Shaping a minibinder against SRP9

The target is the signal recognition particle 9 kDa protein (SRP9) from Pancrustacea, or possibly one domain of it.

Target sequence: MTYIKSWEEFEKKGERLYLQNPIKARYRMKYVHKDGLLYLKLTDDIQCLQYKTEIVQDLKKIERFITNLMKHMASKEAS

Starting minibinder, 76 residues: NIILKIIIDFLKDFLKTIKEPIKDPDSPDPAVILDLFEFIGKDKNGRPVEVIYMTEYQIINGKKRVARPIRLELPN

The site combines a target strand, from Arg26 to Val32, with a helix carrying Ile66, Met70 and Met73. The binder pairs its first strand with the target's and lays its first helix alongside. All structures and outcomes here express a model's prediction of the interface, and none comes from the bench. Each candidate mutates the incumbent, the best binder so far.

Problem: What does Ile22Val/Leu36Pro do to the starting design?

Solution: Predicted affinity is far lower, and no reliable pose emerges. Binder Ile22 rests against target His33, while Leu36 pairs backbones with target Tyr27. Proline lacks an amide hydrogen and probably disrupts that pairing, though neither mutation is tested alone.

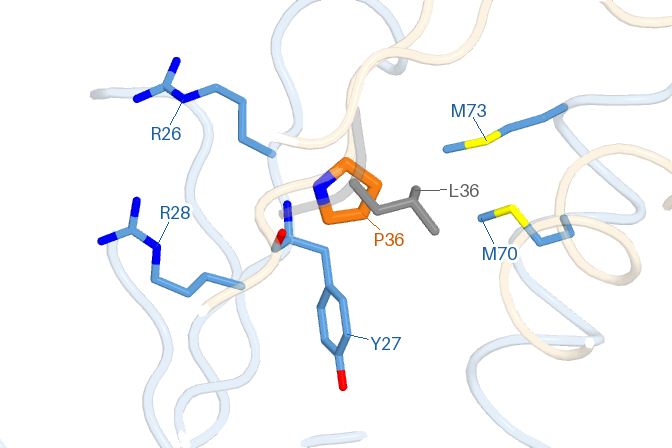
Leu36Pro overlaid on the earlier pose near target Tyr27 and Met70, with the old side chain gray, the new one orange and target residues blue. Each close-up shows one of several predicted models, with close polar atoms joined by dashes; the text follows the consensus of the predictions, so the two can differ.

Problem: How does Ile18Thr/Pro30Thr fare?

Solution: It is a far poorer predicted binder and cannot be placed with confidence. In the incumbent, helix residue Ile18 meets target Tyr31 and Ile55, and strand residue Pro30 meets target His33. Polar threonine may weaken either patch.

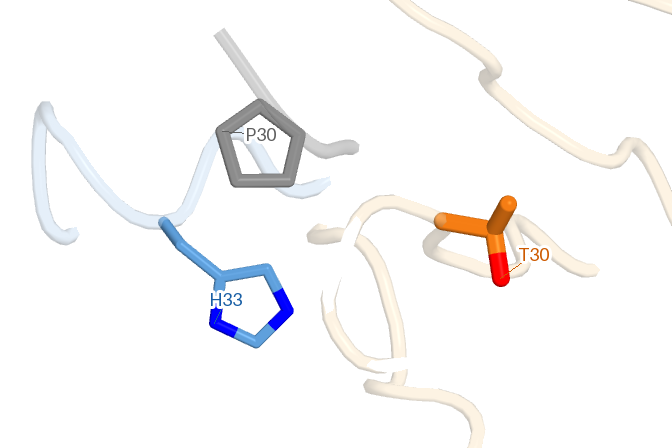
Pro30Thr overlaid on the earlier pose beside target His33.

Problem: What comes of Glu38Lys/Phe39Arg, in the first strand?

Solution: Predicted affinity is higher, making this the incumbent. Lys38 keeps glutamate's hydrogen bond to target Tyr18 and adds one to the backbone of target Met73. Where phenylalanine only grazes target Ile23, Arg39 hydrogen-bonds to the target backbone at Ile23, Lys24 and Ala25. These bonds plausibly outweigh repulsion from nearby target Arg26.

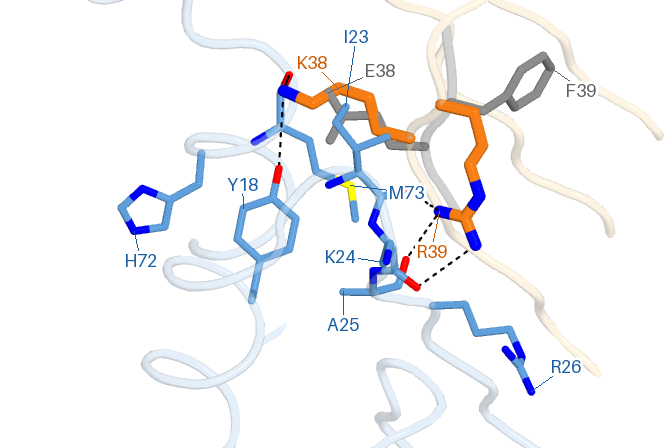
Glu38Lys/Phe39Arg with target Tyr18, Ile23 to Arg26, and Met73.

Problem: What happens with Leu36Arg alone?

Solution: It is predicted to impair binding severely. Arginine keeps the backbone pairing and adds a hydrogen bond to target Tyr27, but loses leucine's packing on target Met73. This greasy patch probably accommodates a charge poorly.

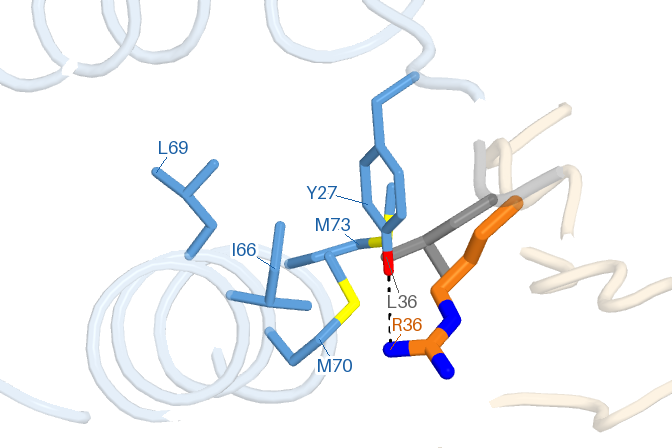
Leu36Arg among target Tyr27, Met70 and Met73.

Problem: How does Arg39Gln/Leu74Ala compare?

Solution: Predicted affinity is lower. Gln39 gives up arginine's bonds to the target loop, and the small Ala74 in the binder's tail no longer reaches target Ala74 or Lys76. Either loss could matter.

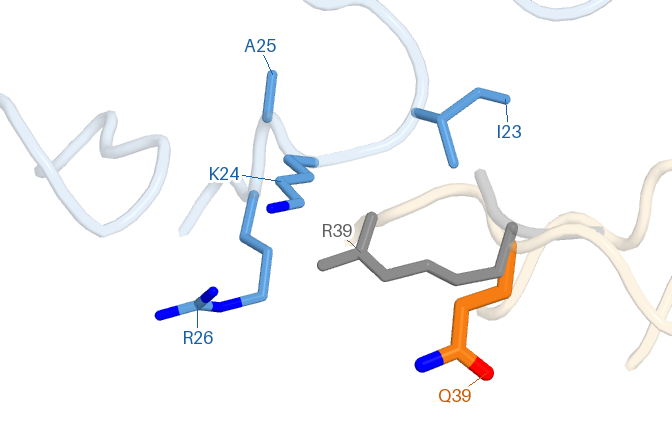
Arg39Gln beside target Ile23, Lys24 and Ala25.

Problem: And Val32Gln/Arg39Gln?

Solution: This too is a poorer predicted binder. Gln32 retains strand pairing with target Tyr31 and adds a hydrogen bond to target His33, but Gln39 only brushes the target loop. Losing arginine is the likely common cause.

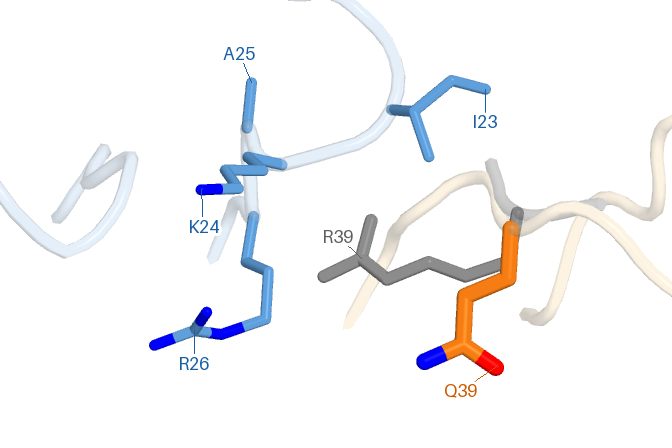
Arg39Gln with target Ile23 through Arg26.

Problem: What is the effect of Pro21Met/Pro30Asp?

Solution: It is predicted to improve binding, and both mutations carry forward. In the helix, Met21 reaches target Tyr31 and His33, where proline has no lasting contact. Asp30 gives up packing on target His33 but keeps the backbone bond. Methionine's flexible fit against the rings may explain the gain, though it is not isolated.

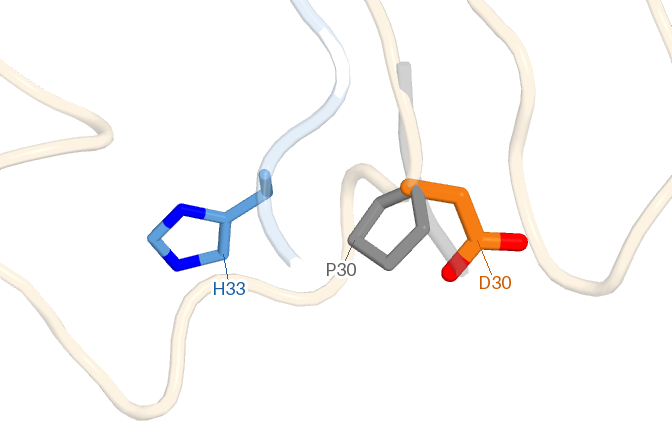
Pro30Asp beside target His33.

Problem: Does Ile7Leu, in the helix, make a difference?

Solution: Predicted affinity is higher, and Leu7 joins the incumbent. Both isomers touch target Met70, but binder Met54 now does too. Leucine's different branching may let this hydrophobic cluster fit more closely.

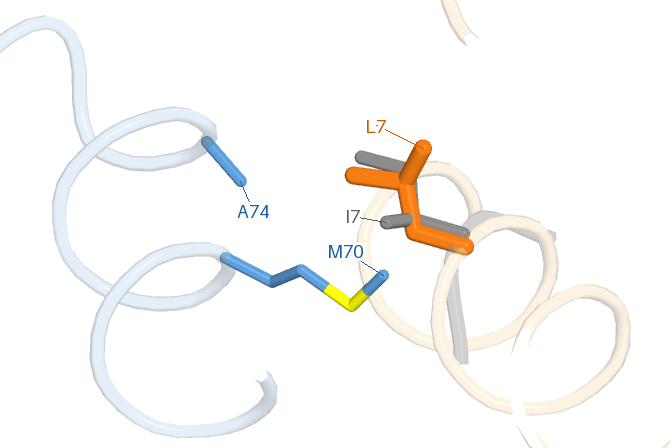
Ile7Leu near target Met70 and Ala74.

Problem: Where does Leu34Arg/Asn76His land?

Solution: It is a poorer predicted binder. Arg34 preserves backbone pairing with target Met29, while terminal His76 bonds to target Lys76 through the backbone, replacing asparagine's hydrogen bond. Binder Leu15 loses contact with target Met29, suggesting that arginine disturbs the nonpolar packing there.

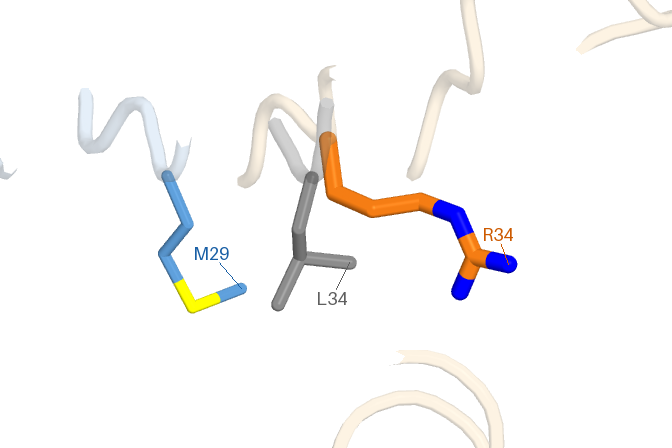
Leu34Arg beside target Met29.

Problem: What does Ile59Val/Lys64Leu do in the second and third strands?

Solution: Predicted affinity is about unchanged, so the incumbent stays. Val59 loses a glancing contact with target Lys30, and Leu64 removes a positive charge near target Arg28. Both positions seem peripheral.

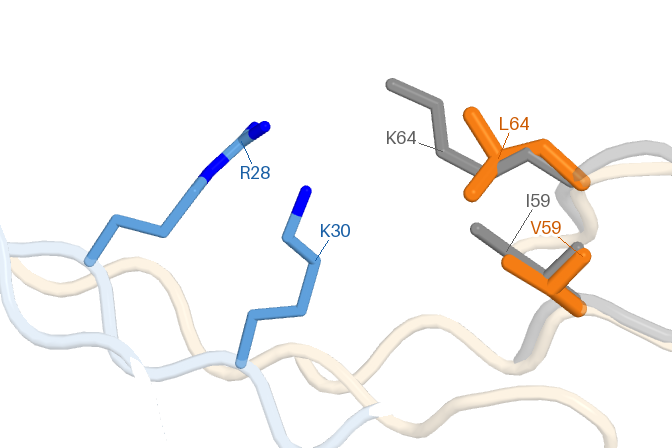
Ile59Val/Lys64Leu with target Arg28 and Lys30.

Problem: How does Leu7Ile/Ile33Tyr perform?

Solution: It is predicted to impair binding. Tyr33 lies against target Arg28 and Lys30 just as isoleucine does, while binder Met54 loses target Met70. Undoing the earlier gain at position 7 could be explanation enough.

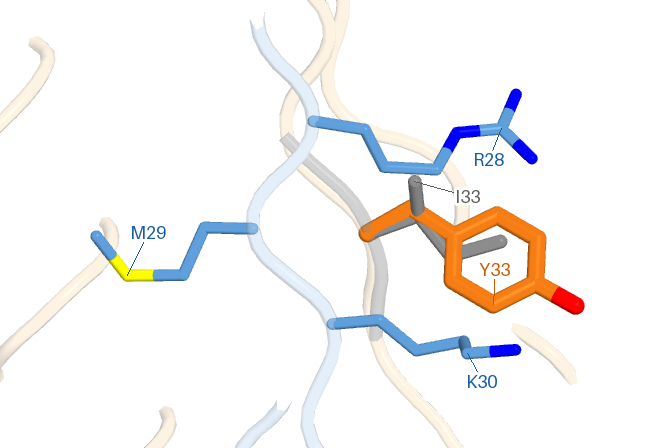
Ile33Tyr over target Arg28, Met29 and Lys30.

Problem: What follows from two aromatics, Leu4Tyr/Lys38Trp?

Solution: Predicted affinity is much lower. Tyr4 adds target Thr67 to leucine's helix contacts. Trp38 reaches target Pro22 but loses lysine's bond to target Met73, and neighboring binder Arg39 loses its bond to target Lys24. The extra bulk may unsettle this polar network.

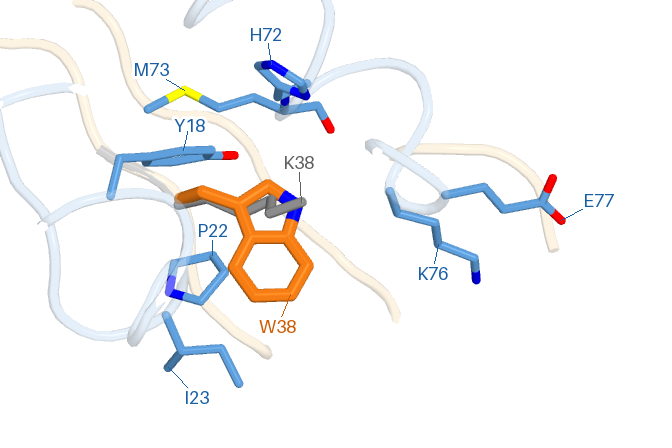
Lys38Trp among target Tyr18, Pro22, Ile23 and Met73.

Problem: What about Ile8Thr/Met21Leu, both in the helix?

Solution: Predicted binding holds level, and neither is kept. Thr8 loosens isoleucine's contact with target Thr67. Leu21 still covers target Tyr31 and trades packing on target His33 for a backbone bond, so it seems a fair substitute for methionine.

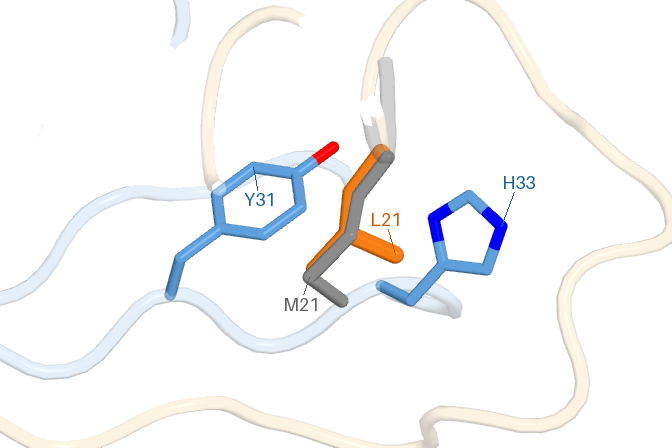
Met21Leu beside target Tyr31 and His33.

Problem: How does Leu11His/Ile52Tyr turn out?

Solution: This candidate is a much poorer predicted binder. His11 leaves target Glu63 and hydrogen-bonds to target Tyr27, while Tyr52 keeps its packing on target Met73 and bonds to its backbone. However, the binder helix loses contacts with target Val56, Leu59 and Thr67, so the rings may force a less favorable fit.

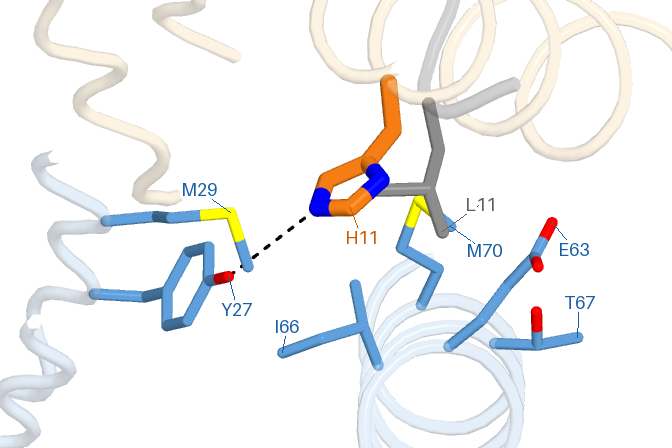
Leu11His among target Tyr27, Glu63, Ile66 and Met70.

Problem: Do the loop mutations Asn1Thr/Asp29Pro matter?

Solution: Predicted affinity is similar, leaving the incumbent in place. Thr1 loses a faint contact with target Ala74, and Pro29 turns a faint contact with target His33 into a backbone bond. The binder's tail also releases target Lys76, so the changes may cancel.

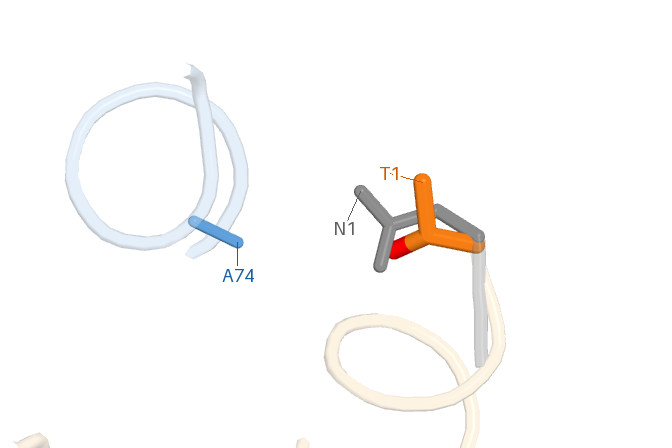
Asn1Thr near target Ala74.

Problem: What does Leu11Lys/Asp29Asn bring?

Solution: Predicted binding is essentially the same, and neither carries forward. Lys11 preserves leucine's packing and adds a salt bridge to target Glu63 and a hydrogen bond to target Thr67. Its carbon chain probably stands in for leucine while its charged tip finds partners. Asn29, like aspartate, only skims target His33.

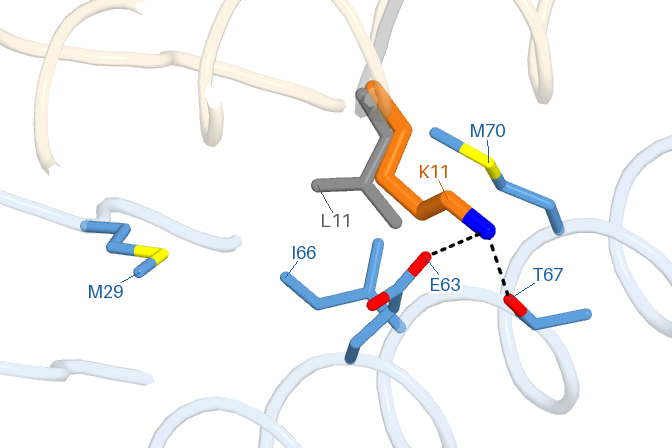
Leu11Lys with target Glu63, Ile66, Thr67 and Met70.

Problem: How does Lys5Arg/Asp29Leu compare?

Solution: It is a better predicted binder and becomes the incumbent. Helix position 5 has no stable target contact before or after, and loop position 29 stays at the fringe of target His33. The contacts do not explain the gain.

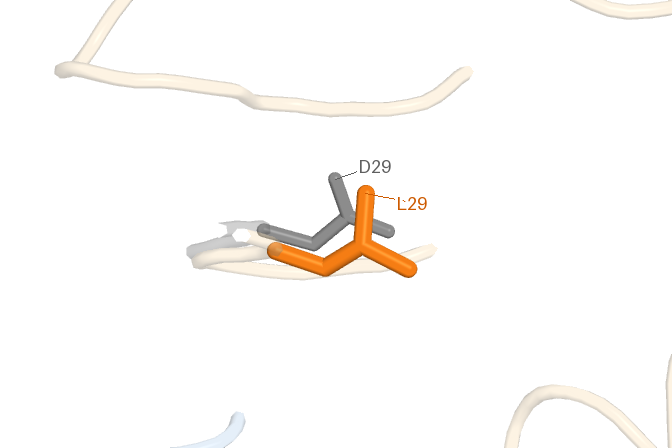
Asp29Leu, with no target residue near enough to draw.

Problem: What results from Ile8Val/Met54Gln?

Solution: Predicted affinity is far lower, with no dependable pose. In the incumbent, Ile8 meets target Thr67 and second-strand Met54 meets target Met70. Since position 8 tolerates threonine, polar Gln54 is the likelier cause, though this is unproven.

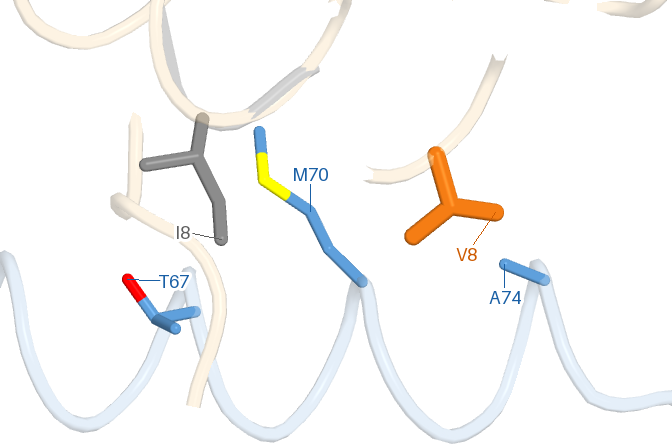
Ile8Val overlaid on the earlier pose near target Thr67, Met70 and Ala74.

Problem: How does Leu7Trp/Ile33Met fare?

Solution: It is predicted to impair binding. Trp7 extends beyond target Met70 to Met73 and Ala74, and Met33 keeps isoleucine's contacts with target Arg28 and Lys30. These contacts offer no clear reason for the drop.

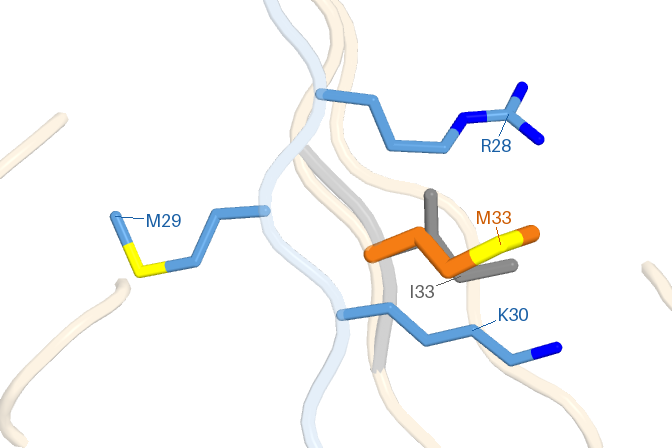
Ile33Met over target Arg28, Met29 and Lys30.

The best design overall carries Lys5Arg/Ile7Leu/Pro21Met/Asp29Leu/Pro30Asp/Glu38Lys/Phe39Arg, and its predicted affinity is far higher than the starting design's.

Final sequence: NIILRILIDFLKDFLKTIKEMIKDPDSPLDAVILDLFKRIGKDKNGRPVEVIYMTEYQIINGKKRVARPIRLELPN

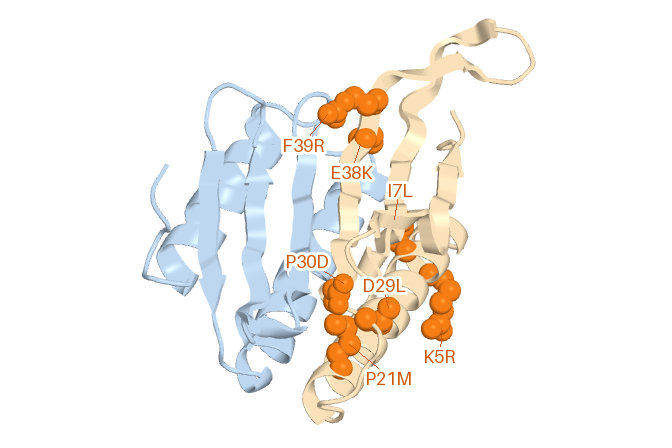
The final complex, with the target pale blue, the binder pale orange and side chains that differ from the start as orange spheres.

The predictions favor a binder strand whose positions 30, 32, 34 and 36 pair backbones with target His33, Tyr31, Met29 and Tyr27, with leucine at 34 and 36. At the strand's end, they favor the long hydrogen-bond donors Lys38 and Arg39, which reach the target's backbone.

Around target Met70 and Met73, they favor nonaromatic hydrophobic side chains: binder Leu4, Leu7, Leu11, Ile52 and Met54, with lysine tolerated at 11. Methionine or leucine at binder position 21 covers target Tyr31.

They argue against proline or arginine at binder position 36 and against giving up Arg39. On the weaker evidence of paired mutations, they also discourage arginine at 34, threonine at 18, glutamine at 54 and bulky rings against the target helix, even when those rings add contacts.